Researcher: Which surface of the target, a DUF4907 domain-containing protein from Kordia, does this nanobody cover? Here are the sequences, each numbered sequentially rather than by an antibody scheme.

Target: MKILQKNTYKTLLLLLVLCTACVEQNYGITSEVIPLTKGFGYVIRIEEKVVIKQTFIPAVQGNVPFCTEQDAQRTADLVTKKMIESKGPSVTLEELKQLQIDFNCVHLL

Starting binder: QVQLVESGGGLVQAGGSLRLSCAASGFTFPPWLMAWYRQAPGKEREWVAAIFEVGNIKKYADSVKGRFTISRDNAKNTVYLQMNSLKPEDTAVYYCYVDNNGQYWGQGTQVTVSA

Computed backbone of the complex, before any changes:
């Protein structure tokens, strides 16, 4: 008798439905980390069209690229979230400090 | 060298209108994004409206939707903010913002809306 396997199957289906609901918060805004000659940058797209491109850490002087993909992605995610929440696309130094972005890689590159 | 010059601020009565302009220079291409922010005394700078070069996409803060209109003239690298049905709560310094692989701010123009 295989009654226990029915409940596992129904549980998996329910979880899949819940995951698809999370995608609807995108609002057609996406981000992509781009590799550079030194370091990383990102692009932001609205409905597949590039609307922001950063090859330097915003709010930091000196044309300093992101040290890692993770730092670029965290910053791009912040910008995307702010645009979805109607807070505008600008990034402050304080926001970057809260994300713990590494500014020191300029000295190691 | 990037320069942003705002104009069109002033004193206006509630219900009135103003048109802000911001001329951008020092770019070799039209900027990806032009926007307006504002800062009232004792408050954080807040976003008002944005216009993107691609697709003429426009976005507005909820507090100004239906009252404010952003536009741009790419031949002049100039962004405009038409502000209608002004309220005392709209009183602030308005800053021009440009994003073109870097973040650039104007010096601001004062808008004062009297009751």
């Amino acid at each position: 008798m295989k009654i226990l396997q029915k409940n596992t199957y129904k549980t998996l289906l329910l979880l899949l439905v819940l995951c698809t609901a999370c995608v609807e918060q995108n609002y057609g805004i996406t981000s992509e980390v781009i590799p550079l000659t030194k370091g990383f940058g990102y692009v932001i797209r609205i409905e597949e069209k590039v609307v922001i491109k950063q090859t330097f850490i915003p709010a930091v002087q000196g044309n300093v690229p992101f040290c890692t993909e993770q730092d670029a992605q965290r910053t791009a995610d912040l910008v995307t979230k702010k645009m979805i929440e109607s807070k505008g696309p600008s990034v402050t130094l304080e926001e970057l400090k809260q994300l713990q972005i590494d500014f020191n890689c300029v000295h190691l590159l | 060298q990037v320069q942003l010059v705002e104009s069109g601020g002033g004193l206006v009565q509630a219900g009135g209108s103003l048109r802000l302009s911001c001329a951008a220079s020092g770019f070799t291409f039209p900027p990806w994004l032009m926007a307006w922010y504002r800062q009232a005394p004792g408050k954080e700078r807040e976003w008002v409206a944005a216009i993107f070069e691609v697709g003429n996409i426009k976005k507005y803060a909820d507090s100004v939707k239906g009252r404010f209109t952003i536009s741009r003239d790419n031949a002049k690298n100039t962004v405009y903010l038409q502000m209608n049905s002004l309220k005392p709560e709209d009183t602030a310094v308005y800053y021009c913002y440009v994003d073109n692989n870097g973040q650039y701010w104007g010096q601001g123009t004062q808008v004062t809306v009297s009751a």

Modeller: It covers the strand residues from target Ile46 to Gln54, the loop after them, Met83 on a helix, and the loop from Ser86 to Val91. Nothing here is measured: structures and outcomes alike come from a prediction model. Each step mutates the binder and is compared with the parent sequence, the best so far.

Researcher: Would you estimate that N101F improves, impairs or maintains binding?

Modeller: It is predicted to impair it. In CDR3, Asn101 hydrogen-bonds to target Thr55 and touches Phe56. Phenylalanine gives those up, lying against target Lys53 and Thr55 with a backbone bond to Lys53. A bulky nonpolar ring probably suits this polar spot poorly.

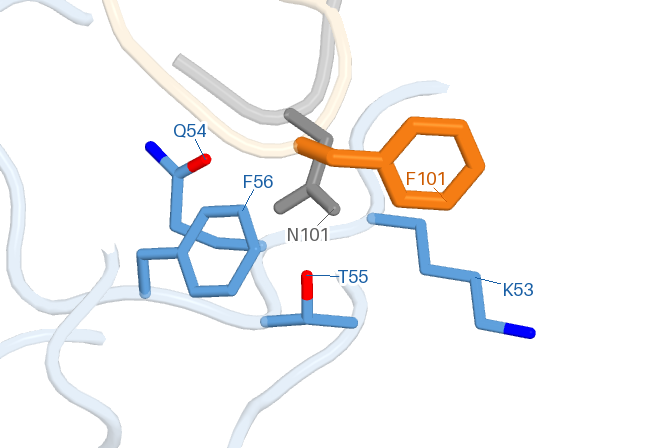
N101F beside target Lys53 to Phe56, with the old side chain gray, the new one orange and target residues blue. In every panel, a dashed line is a polar contact in that particular model; the text counts only contacts that most of the models share.

Researcher: True or false: F52Y/Q103E would favor binding.

Modeller: False; the prediction is much worse. Position 52 in CDR2 still meets target Ile46, Val51 and Met83. Position 103 in CDR3 still meets target Pro58, Ser90 and Val91, and keeps its bond to the Val91 backbone. Despite the added hydroxyl and charge, these contacts don't explain the loss.

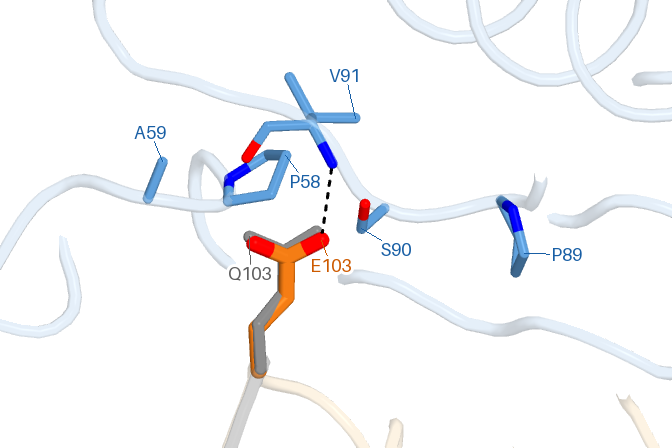
Q103E with target Pro58, Ala59 and Pro89 to Val91.

Researcher: Does W32N/D99N enhance binding?

Modeller: Yes, in the prediction, and it becomes the parent sequence. Trp32 in CDR1 lay against target Val50, Val51 and Lys53, whereas asparagine only grazes the strand. Position 99 in CDR3 loses its charge and its hydrogen bond to target Gln54, while binder Asn101 gains bonds to Gln54 and the Phe56 backbone. CDR3 may settle better, but neither mutation can be credited alone.

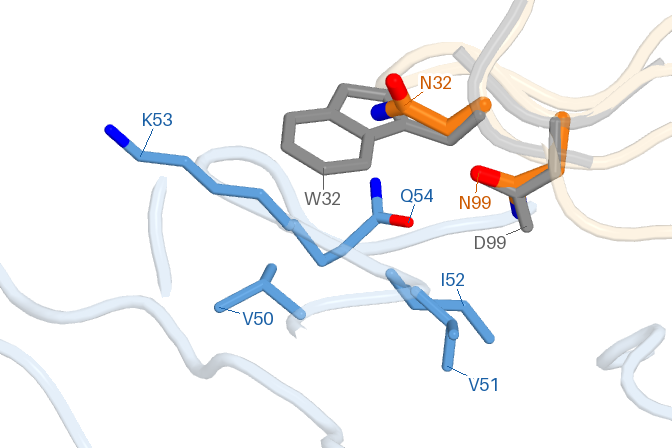
W32N/D99N along target Val50 to Gln54.

Researcher: Summarise the consequence of L33A.

Modeller: Enhanced predicted binding, so it is carried forward. Leu33 in CDR1 touched target Ile52 and Pro89; alanine merely brushes the strand. Binder Tyr97 now reaches Pro89, and Asn99 touches Ile52 and bonds to the Lys53 backbone, although Asn101 loses some bonds. The smaller side chain seems to make room for its neighbors.

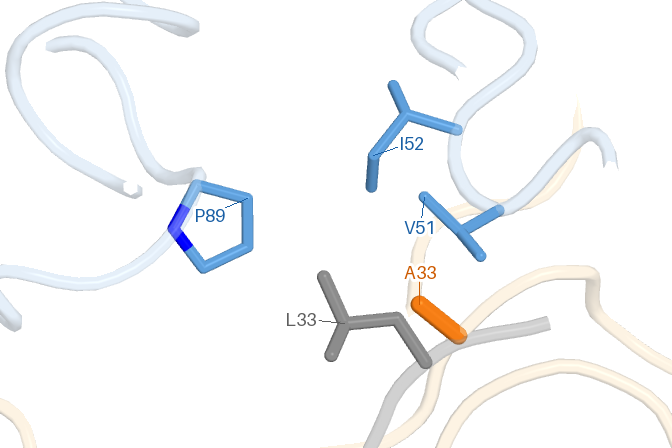
L33A near target Val51, Ile52 and Pro89.

Researcher: What is your estimate for F52Y alone?

Modeller: Predicted binding is about maintained, and the parent sequence stays. Either ring covers target Ile46, Val51 and Met83, while some CDR3 hydrogen bonds are exchanged. That points to Q103E as the earlier liability, though the parent sequence has since changed.

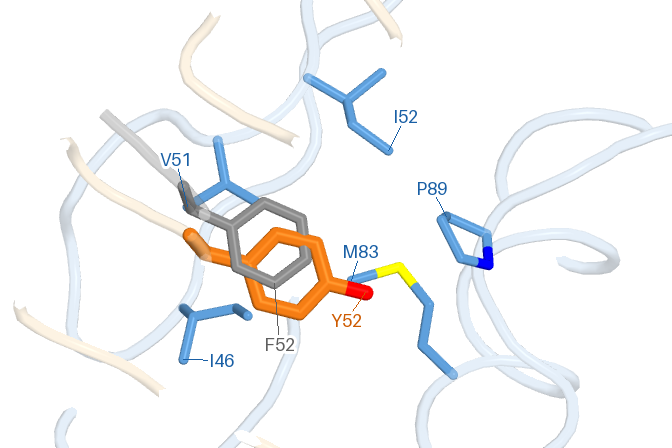
F52Y among target Ile46, Val51, Ile52, Met83 and Pro89.

Researcher: Is it true that Y97N would favor binding?

Modeller: No, it is expected to disfavor it. Tyr97 in CDR3 rests against target Pro89 and Ser90, which asparagine hardly reaches. Binder Asn99 also loses its hold on target Ile52, Lys53 and Gln54. The ring may both cover the loop and help position CDR3.

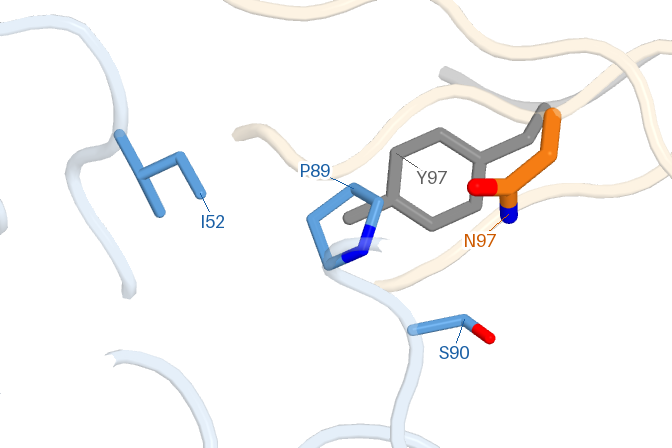
Y97N near target Ile52, Pro89 and Ser90.

Researcher: Does F52D/E53G/I57L/Q103S enhance binding?

Modeller: No, predicted binding falls sharply, and the binder cannot be placed reliably. Before, Phe52 and Ile57 covered target Ile46, Glu53 grazed target Lys49, and Gln103 bonded to the target Val91 backbone. Putting aspartate against a hydrophobic patch is a plausible cause, but it isn't isolated.

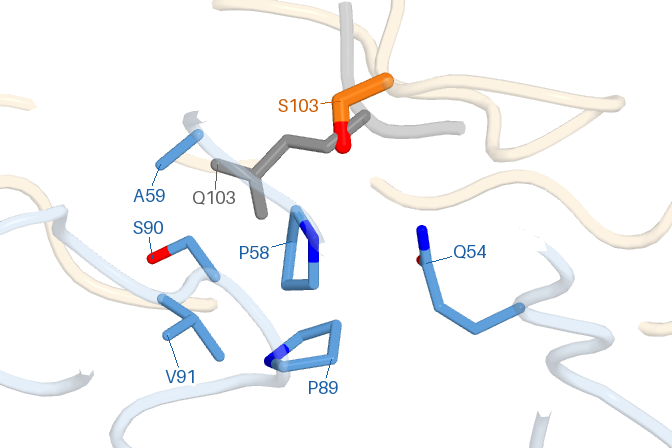
Q103S with target Gln54, Pro58, Ala59 and Pro89 to Val91.

Researcher: How would you summarise N56D/Y97P/G102V/Y104W?

Modeller: Greatly reduced predicted binding, with no trustworthy arrangement of the complex. Binder Asn56, Gly102 and Tyr104 made only light contacts, whereas Tyr97 covered target Pro89 and Ser90. Proline removes that ring and restricts the backbone, and valine may strain the loop where glycine was. Either could contribute.

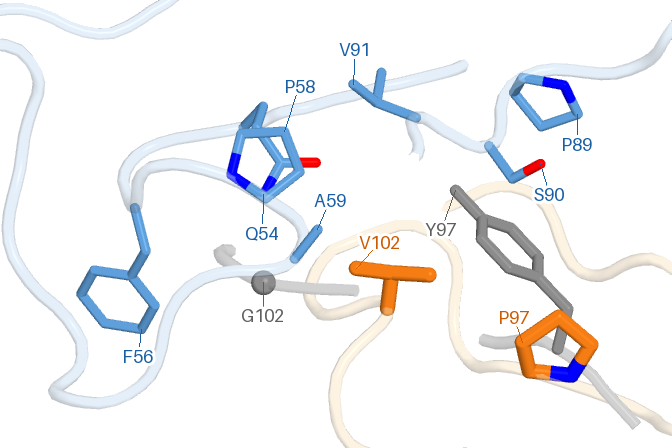
G102V and Y97P, laid onto the earlier design's pose, near target Gln54, Phe56, Pro58, Pro89 and Ser90.

Researcher: Estimate the effect of F52Y/N99G/N101F/G102S.

Modeller: It likely impairs binding, by the model. Tyr52 keeps its patch and adds target Ile52, but Gly99 abandons target Ile52, Lys53 and Gln54. Phe101 retains only contact with target Phe56, and Ser102 skims target Pro58 and Ala59. Losing the hydrogen bonds along target Lys53 to Phe56 probably accounts for the drop.

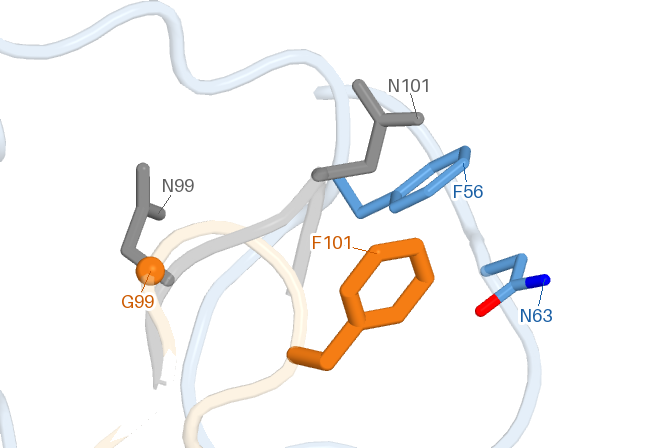
N101F and N99G near target Phe56 and Asn63, with the old binder laid onto the new pose.

Researcher: True or false: F52Y/N56R would favor binding.

Modeller: False; predicted binding is essentially unaffected, so it isn't kept. Tyr52 makes the same contacts as phenylalanine. Asn56 in CDR2 only grazed target Lys49, and arginine finds no lasting partner, so this position looks peripheral.

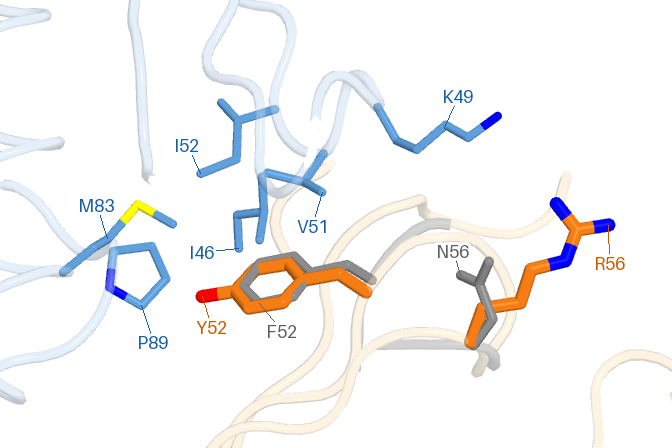
F52Y/N56R with target Ile46, Lys49, Val51 and Met83.

Researcher: Is binding enhanced by F52H/K59R/Y97V/N99I?

Modeller: No, it is predicted to drop steeply. His52 bonds to the target Val51 backbone but leaves Ile46 and Met83, and Val97 leaves target Pro89 and Ser90. Ile99 trades its hydrogen bonds for contact with target Ile52, Gln54 and Pro89. Arg59 in CDR2 gains a bond to the target Met83 backbone, apparently too little to offset the combined losses.

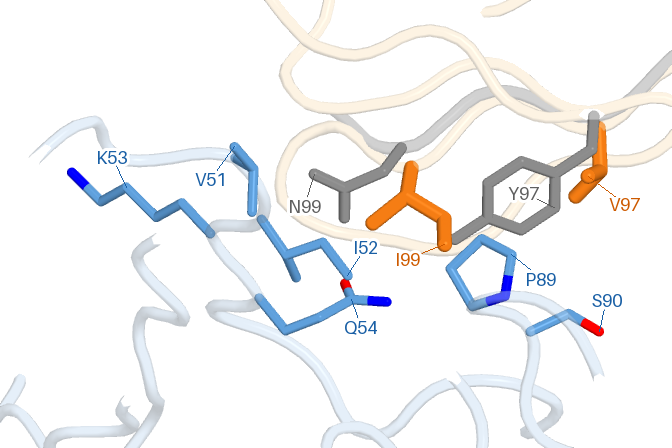
N99I and Y97V near target Val51 to Gln54, Pro89 and Ser90.

Researcher: And the consequence of K59Y/N101K?

Modeller: Much weaker computed binding. Tyr59 makes fuller contact with target Ile46 than lysine did. Lys101 keeps backbone bonds to target Gln54, Thr55 and Phe56, but loses the backbone bond to Lys53 and the side-chain bond to Thr55. A long cation near target Lys53 may be unwelcome, though K59Y could share the blame.

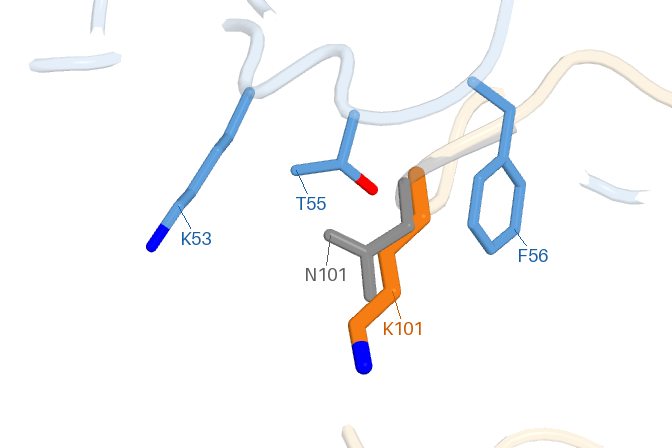
N101K beside target Lys53, Thr55 and Phe56.

Researcher: Does Y97I improve, impair or maintain binding?

Modeller: It is expected to impair it greatly. Isoleucine loses target Pro89 and only brushes Ser90, while binder Asn99 and Asn101 lose bonds to the target backbone. Since asparagine also fared worse here, tyrosine's reach and flat shape probably matter more than hydrophobicity alone.

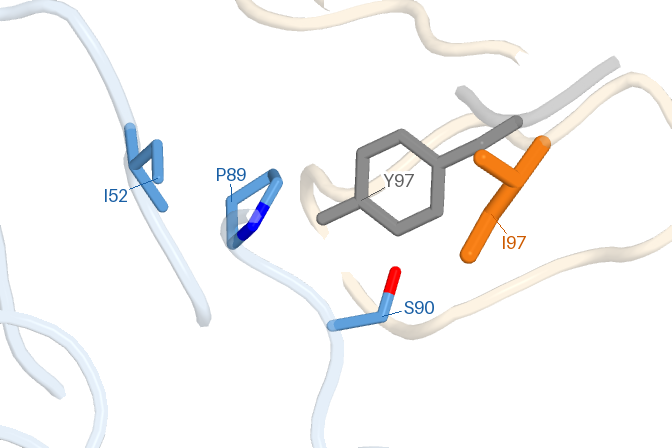
Y97I near target Ile52, Pro89 and Ser90.

Researcher: True or false: K59L/N99I/N100T/G102P would favor binding.

Modeller: False; the model disfavors it. Leu59 grazes target Ile46 and Met83, and Ile99 touches target Ile52 and Pro89 without asparagine's hydrogen bonds. Thr100 bonds through its backbone to target Gln54, and Pro102 meets target Pro58 and Ala59. The binder shifts, separating framework Tyr37 from target Ser90 and Tyr97 from target Pro89. The new contacts seem to cost established ones.

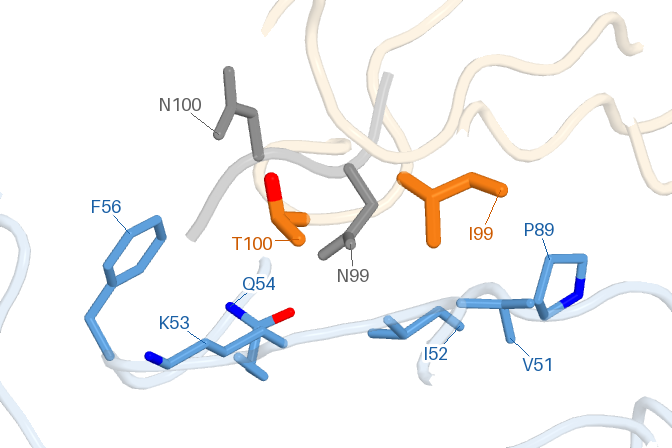
N99I and N100T near target Val51 to Gln54, Phe56 and Pro89.

Researcher: Does I57N enhance binding?

Modeller: No, predicted binding is far weaker. This CDR2 position touches target Ile46 with either side chain, and binder Asn101 loses a backbone bond to target Phe56. The contacts hardly explain so large an effect, but a polar amide may be a poor partner for Ile46.

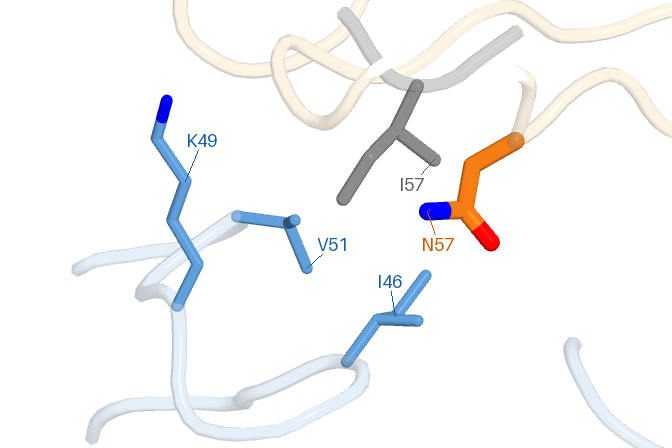
I57N near target Ile46, Lys49 and Val51.

Researcher: Summarise Y97I/N100W.

Modeller: Strongly reduced binding in the model. Asn100 only skimmed target Lys53, whereas tryptophan spreads over Val50 to Lys53. Yet Ile97 misses target Pro89, and binder Asn99 and Asn101 lose bonds to the target. Y97I alone was also far worse, so the extra surface doesn't rescue it.

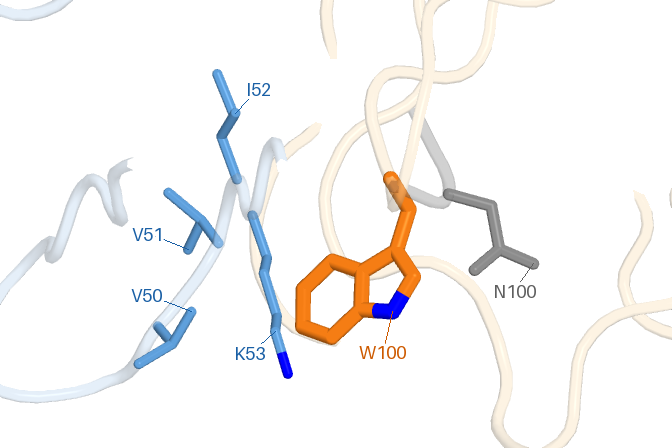
N100W along target Val50 to Lys53.

Researcher: What do you estimate for F29S/F52Y/N101G/G102N?

Modeller: It is predicted to improve binding and becomes the parent sequence. Position 29 in CDR1 makes no lasting contact either way, and Tyr52 keeps the same patch. Gly101 retains backbone bonds to target Lys53 and Thr55. Asn102, replacing a lightly touching glycine, bonds to target Gln54 and Asn63 and lies against Phe56. Swapping glycine and asparagine may place the amide better, though the swap isn't tested alone.

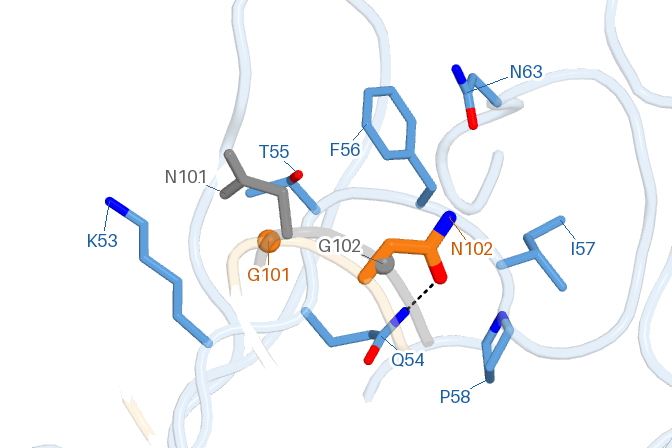
N101G/G102N beside target Lys53 to Pro58 and Asn63.

Researcher: Is it true that Q103W would favor binding?

Modeller: No, predicted binding weakens. Gln103 touches target Pro58 and bonds to the Val91 backbone. Tryptophan instead meets target Ile52 and Pro89 and bonds to Gln54. Glutamine's neutral amide seems to fit the original site better.

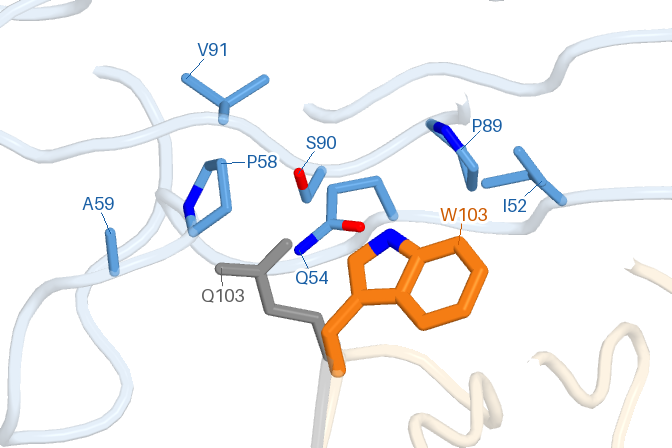
Q103W among target Ile52, Gln54, Pro58 and Pro89 to Val91.

Researcher: Which design is best overall?

Modeller: The one combining W32N/D99N, L33A and F29S/F52Y/N101G/G102N. Its predicted binding is far better than the start's, and its interface is modelled with confidence.

Final binder: QVQLVESGGGLVQAGGSLRLSCAASGFTSPPNAMAWYRQAPGKEREWVAAIYEVGNIKKYADSVKGRFTISRDNAKNTVYLQMNSLKPEDTAVYYCYVNNGNQYWGQGTQVTVSA

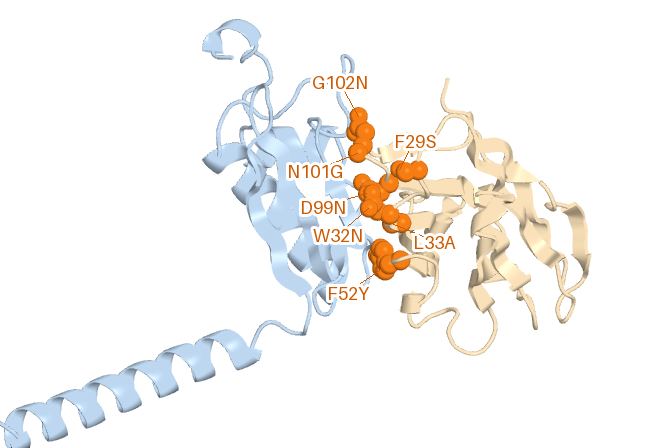
The whole final complex, with the target pale blue, the binder pale orange and side chains that differ from the start as orange spheres.

Researcher: What does this target want from a binder?

Modeller: The predictions favor phenylalanine or tyrosine at binder position 52 over target Ile46, Val51 and Met83, with hydrophobic Ile57 alongside. They favor Tyr97 against target Pro89 and Ser90, and a small residue at binder position 33. Framework Tyr37, Trp47 and Trp105 also hold the target loop from Ser86 to Ser90, though they were never varied.

Along target Lys53 to Phe56, the predictions favor backbone pairing and neutral amides, supplied by binder Asn99, Gly101 and Asn102, with Gln103 reaching the target Val91 backbone. They argue against removing the ring at 97, making 57 polar or putting tryptophan at 103, and more tentatively against long or bulky residues at 101 and negative charge at 52 or 103.